# Side-chain swaps in a nanobody against acyl-CoA thioesterase

The target is an acyl-CoA thioesterase from Eubacteriales: MEVKTQKDSYTVMTELVLSSHVNGSGRLFGGQLMSWMDIAGAICAKRHANCEVVTASAHQLEFFNPALPNDIIIITAEIYNVGRTSMKVHVNVSVEEYGKDRNKTIKTCSAVFVYVAIDKDGIKHQVPKLRLEDGTVLGKSE

The starting nanobody, numbered sequentially along its chain: DVQLVESGGGLVQPGGSLRLSCAASESISGYDYMAWYRQGPGEQRELVAVILIYDDTYYADSVKGRFTISRDNAKNMVYLLMSNLRPEDTAVYYCNRLSKGPWGQGTQVTVSS

This is the structural model for those sequences.
Amino acid sequence: MEVKTQKDSYTVMTELVLSSHVNGSGRLFGGQLMSWMDIAGAICAKRHANCEVVTASAHQLEFFNPALPNDIIIITAEIYNVGRTSMKVHVNVSVEEYGKDRNKTIKTCSAVFVYVAIDKDGIKHQVPKLRLEDGTVLGKSE
Amino acid sequence: DVQLVESGGGLVQPGGSLRLSCAASESISGYDYMAWYRQGPGEQRELVAVILIYDDTYYADSVKGRFTISRDNAKNMVYLLMSNLRPEDTAVYYCNRLSKGPWGQGTQVTVSS
């Protein structure tokens, strides 16, 4: 029985907001942001499952602050729960503050993405269990 | 360091109920993982329940269907509602951030006729 940790799949993406990415108000277009978030989440899920994944749903979308042209955004994806074939990934987006301490970021957005592992025929595929930092193992055998 | 203070334990008859509380000294966001553990006499500390981000929950098999973990982020509180208690639930109960940081003193639950 395969067991993986959160660190095994943790994913960080960095994007530069371009003028082509903004809406009429001059802010990063929500559809573009969701696309980047889904990509980061899918990479995280693929690293956990070691196979193809499909996006099943997105939940708990919260917008805290806008992203603007020329902002550098940091997108992080961390798996936090698993079922038999499903994976829940917490995706966070923040903006690096220009000219500030390089560890200063402004929270922009967060959501949960749910992915399902599939084989080459599109049939649901069992994923590894997830071991948390305290040794708790999540996941279903059936 | 976030300090956690457990309370709500006591002596209860088999079949009874108790609600344990865990007060945090600092804000605990809905993105923190919180858990309840217990340690019976001469036993190692074992996981009872976990509340994950966005309030997904996980329970040890021995307590499924009888215990409910929950939290109130506005009050910095985590709860464990224990129902249909059995003598084997007798233990000191602790809350923690997935074994991160210091352990509190715990709260004693004794289930006895």

None of these binders has been made or assayed, and all structures and outcomes are predictions.

## L98S and K100R

In the L98S/K100R candidate, the predicted interaction with the target is greatly weakened. In the starting CDR3, Leu98 lies against target Leu132 and Asp134, and Lys100 pairs with target Glu133. No reliable pose emerges; since arginine keeps the charge, losing leucine's nonpolar bulk is a plausible cause.

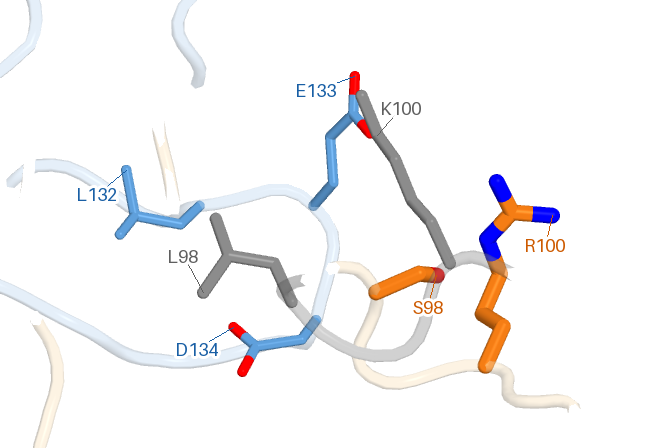
L98S and K100R overlaid on the earlier pose, with old side chains gray, new ones orange and target Leu132, Glu133 and Asp134 blue. These views use one predicted model apiece and draw its polar contacts as dashes; the text follows the consensus of the predictions, so the two can differ.

## L52V and D56F

Predicted binding after L52V and D56F falls sharply, leaving no dependable pose. Valine shortens the CDR2 side chain touching target Asn81 and Leu138, while phenylalanine cannot reproduce Asp56's hydrogen bond to Asn81 or salt bridge to target Lys88.

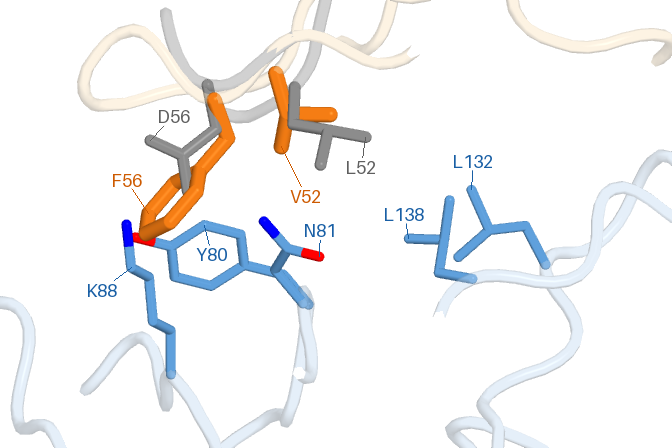
L52V and D56F overlaid on the earlier pose, near target Asn81, Lys88 and Leu138.

## I53L and Y54H

I53L and Y54H, applied together, yield a much looser predicted binder whose placement is uncertain. Ile53 originally meets target Tyr80 and His90, and Tyr54 covers target Gln60, His90 and Val112. Altered branching or a smaller ring may fit this patch poorly.

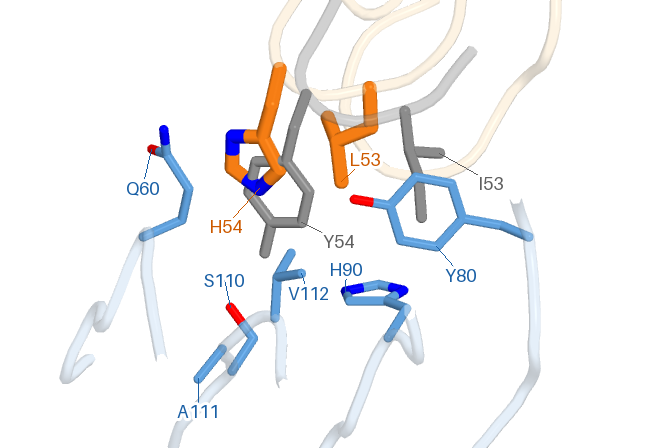
I53L and Y54H overlaid on the earlier pose, beside target Gln60, Tyr80, His90 and Val112.

## D56N and L98I

D56N and L98I, placed in the running best, shift predicted binding very unfavorably. Both look conservative, but asparagine forfeits the charge facing target Lys88, and isoleucine changes the shape presented to target Leu132. The pose is unresolved, and either swap could be responsible.

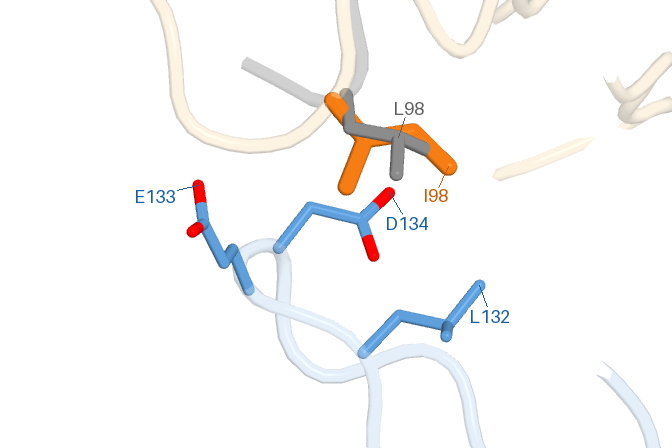
L98I overlaid on the earlier pose, near target Leu132 and Asp134.

## Y31F and Y54L

In the Y31F/Y54L candidate, the modelled interaction is strengthened, and this becomes the running best. The pose shifts, with Leu54 contacting target His59, Gln60 and Val112, while Phe31 loses tyrosine's hydrogen bonds to target Glu62 and Ser110 and makes no lasting contact.

Binder Asp32 now touches target Tyr80 and hydrogen-bonds to His90, though close to the like-charged Glu78. Binder Tyr58 leaves target Thr136, and the Lys100 salt bridge breaks. The new seating may outweigh these losses, but neither swap can be credited alone.

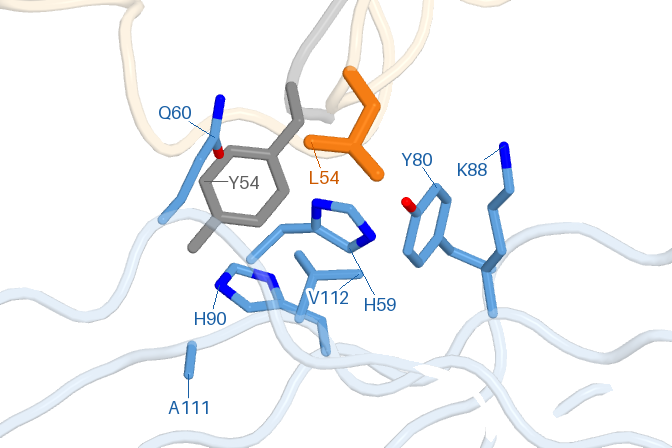
Y54L beside target His59, Gln60 and Val112.

## F31I and Y58N

Expected binding after F31I and Y58N is greatly reduced, with no trustworthy pose. In the running best, Tyr58 hydrogen-bonds to target Asn81 and rests on Leu138, where asparagine offers less reach. Contacts cannot explain any cost at binder position 31.

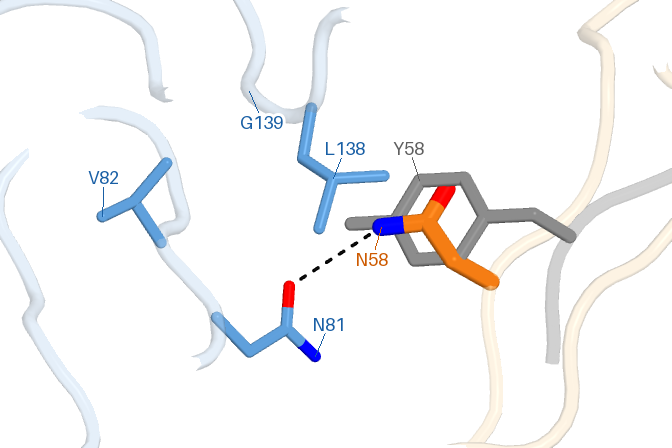
Y58N near target Asn81 and Leu138.

## I53R and D56V

I53R and D56V yield a far looser predicted binder that cannot be placed reliably. Arginine brings charge to a position packed against target Tyr80, His90 and Val112, and valine removes the carboxylate serving target Asn81 and Lys88.

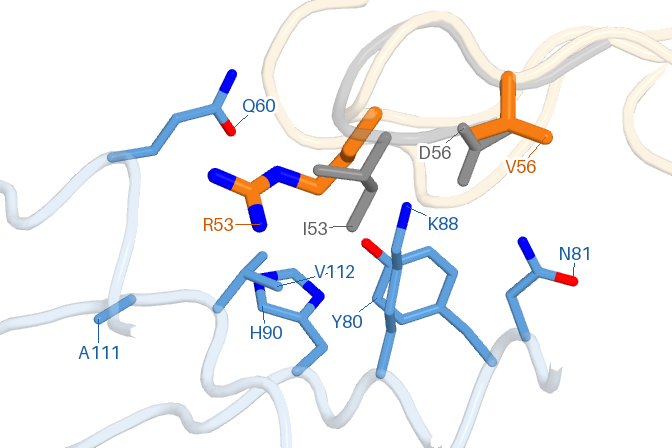
I53R and D56V overlaid on the earlier pose, near target Tyr80, Asn81, Lys88 and His90.

## D32L and Y58N

D32L and Y58N shift computed binding unfavorably. In CDR1, Leu32 removes the repulsion with target Glu78 and touches Tyr80 and His90, but loses the His90 hydrogen bond. Asn58 keeps target Leu138 but not the bond to Asn81, and binder Ile53 leaves His90. These losses apparently outweigh the electrostatic relief.

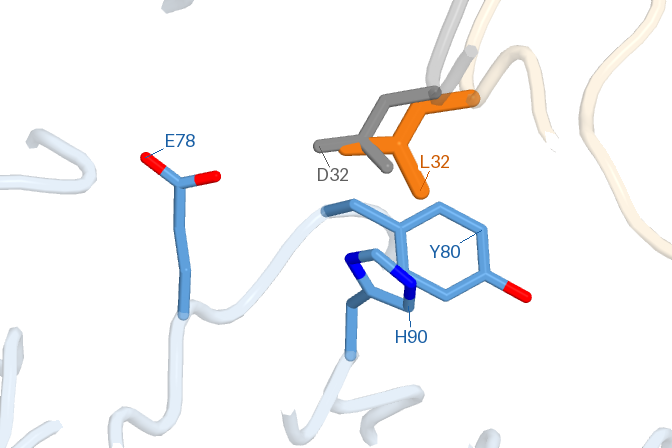
D32L beside target Glu78, Tyr80 and His90.

## G30I and I53Y

In the G30I/I53Y candidate, the predicted interaction is severely weakened and the pose is indeterminate. Gly30 only grazes target His90, which Ile53 also contacts. Enlarging both may crowd the site, or CDR1 may need glycine's flexibility.

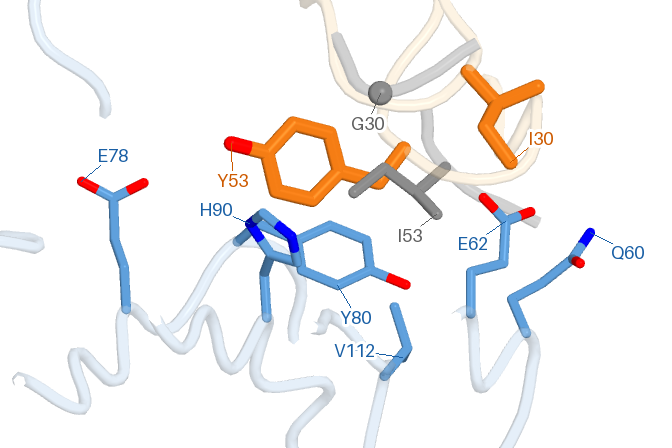
G30I and I53Y near target Tyr80, His90 and Val112.

## I53F and K100R

Modelled binding after I53F and K100R drops steeply, without a credible pose. Phenylalanine keeps a nonpolar group for target Tyr80, His90 and Val112, and Lys100 scarcely reaches target Glu133, so the contacts offer little explanation.

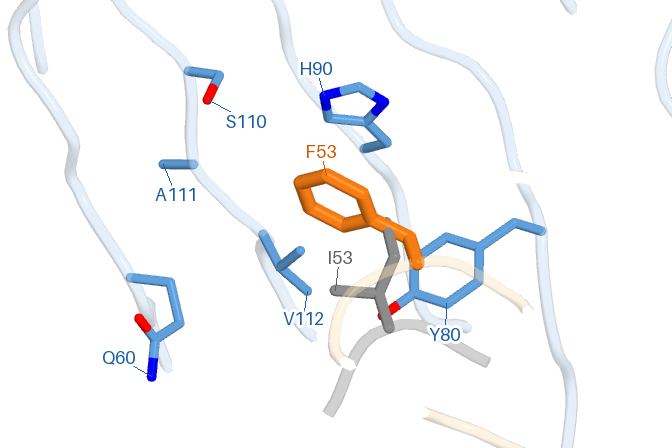
I53F near target Tyr80, His90 and Val112.

## D32I and Y33H

D32I and Y33H yield a much looser binder in the prediction. Tyr33 hydrogen-bonds to target Gln6 and the Tyr80 backbone, and lies against Tyr80 and Leu132; His33 retains only the Tyr80 packing. Ile32 behaves like Leu32, and Ile53 again leaves target His90, so the shorter reach at position 33 probably contributes.

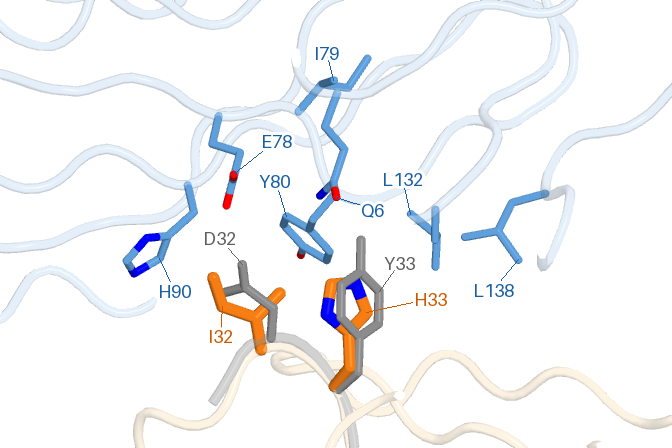
D32I and Y33H near target Gln6, Tyr80, His90 and Leu132.

## D32P and L54G

D32P and L54G shift expected binding strongly for the worse. Pro32 loses the bond to target His90 and just brushes Tyr80. Gly54 keeps only a trace of contact with target Gln60, giving up His59 and Val112, so the interface thins in both loops.

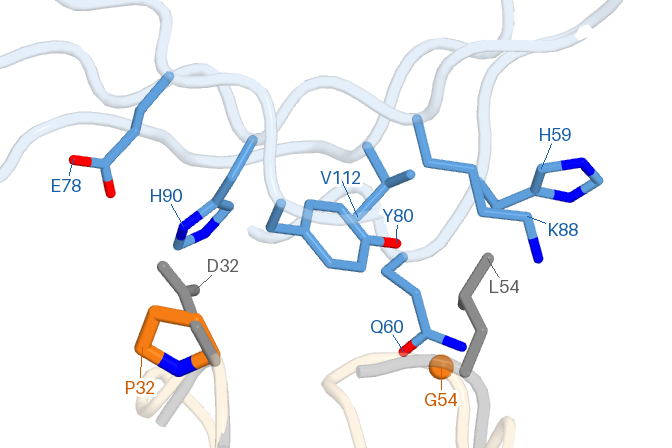
D32P and L54G near target His59, Gln60, Tyr80 and Val112.

## L54N and L98K

In the L54N/L98K candidate, the computed interaction is much weaker, and no convincing pose remains. Polar groups replace the leucines covering target Val112 and Leu132. Lysine could in principle pair with target Asp134, but burying these groups is probably costly.

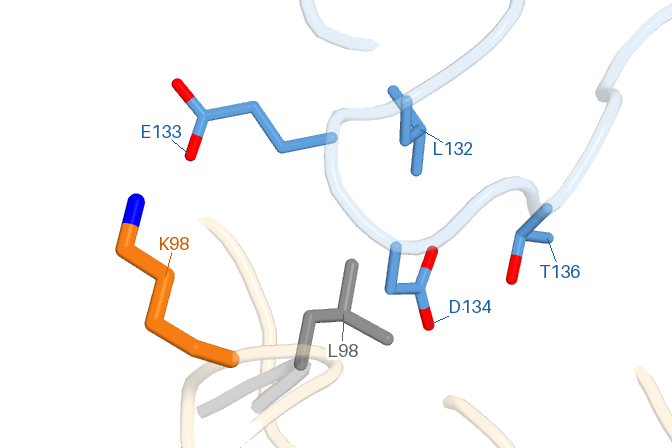
L98K overlaid on the earlier pose, near target Leu132 and Asp134.

## D32S and K100Y

Predicted binding after D32S and K100Y is heavily reduced, with the pose uncertain. Serine avoids the repulsion with target Glu78 but may not reach His90, while tyrosine removes the positive charge near target Glu133. The earlier contacts do not readily explain so large a loss.

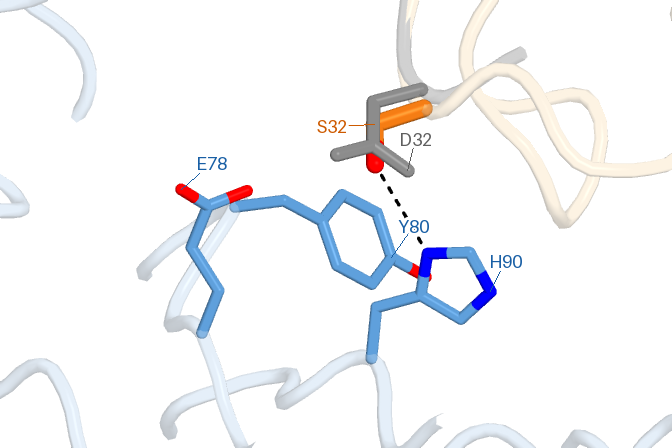
D32S near target Glu78, Tyr80 and His90.

## L52M and I53Y

L52M and I53Y yield a far tighter predicted binder, the new running best. Met52 keeps target Tyr80 and Asn81 and extends to Leu138, while Tyr53 covers Tyr80, His90 and Val112 as isoleucine did. Binder Asp56 gains packing on target Lys88 and Tyr58 regains Thr136, although Asp32 releases Tyr80 and His90.

CDR2 appears to seat more fully. Because I53Y fared poorly alongside G30I, its effect depends on context or is masked by its partner swap.

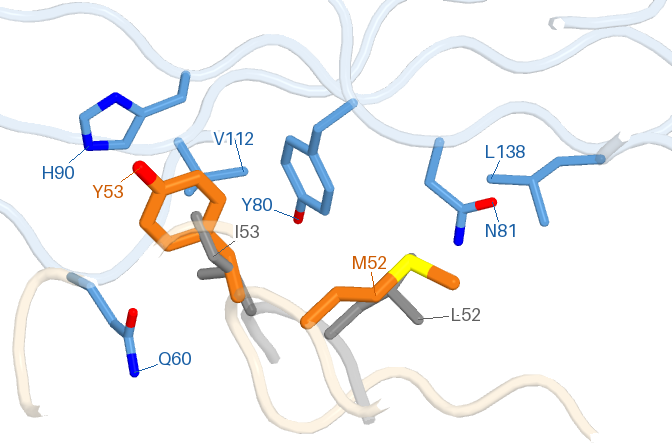
L52M and I53Y beside target Tyr80, His90, Val112 and Leu138.

## The final design and the target's preferences

The best design overall carries Y31F, L52M, I53Y and Y54L, with a confidently modelled interface and much stronger predicted binding than the start: DVQLVESGGGLVQPGGSLRLSCAASESISGFDYMAWYRQGPGEQRELVAVIMYLDDTYYADSVKGRFTISRDNAKNMVYLLMSNLRPEDTAVYYCNRLSKGPWGQGTQVTVSS

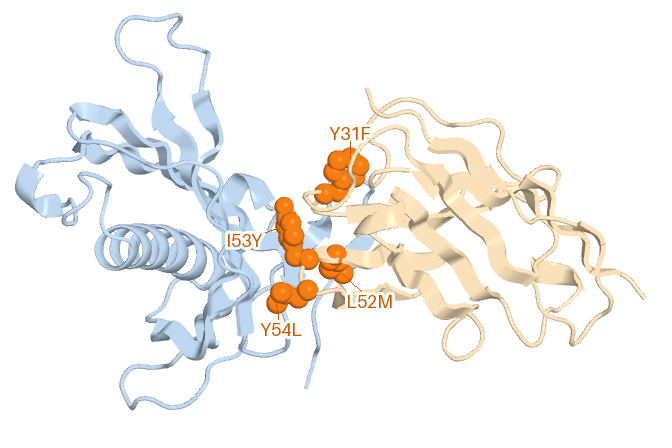
The final complex, with the target pale blue, the binder pale orange and changed side chains as orange spheres.

The predictions favor substantial, uncharged CDR2 side chains across the target's strands: Met52 toward Tyr80 and Leu138, Tyr53 over Tyr80, His90 and Val112, and Leu54 against His59, Gln60 and Val112. Beside them, they favor binder Asp56 for target Asn81 and Lys88, and Tyr58 for Thr136 and Leu138.

Binder Tyr33 reaches target Gln6 and the Tyr80 backbone, and Leu98 covers Leu132. Framework residues Tyr37 and Leu47, never varied, engage target Asp134 and Thr136, respectively.

The computed outcomes argue against neutralizing binder position 56, shortening the tyrosines at 33 and 58, or putting small or charged residues at the packing positions. Even removing Asp32's repulsion with target Glu78 never produces a better candidate. Since every swap comes paired, these preferences are firmer for combinations than for single residues.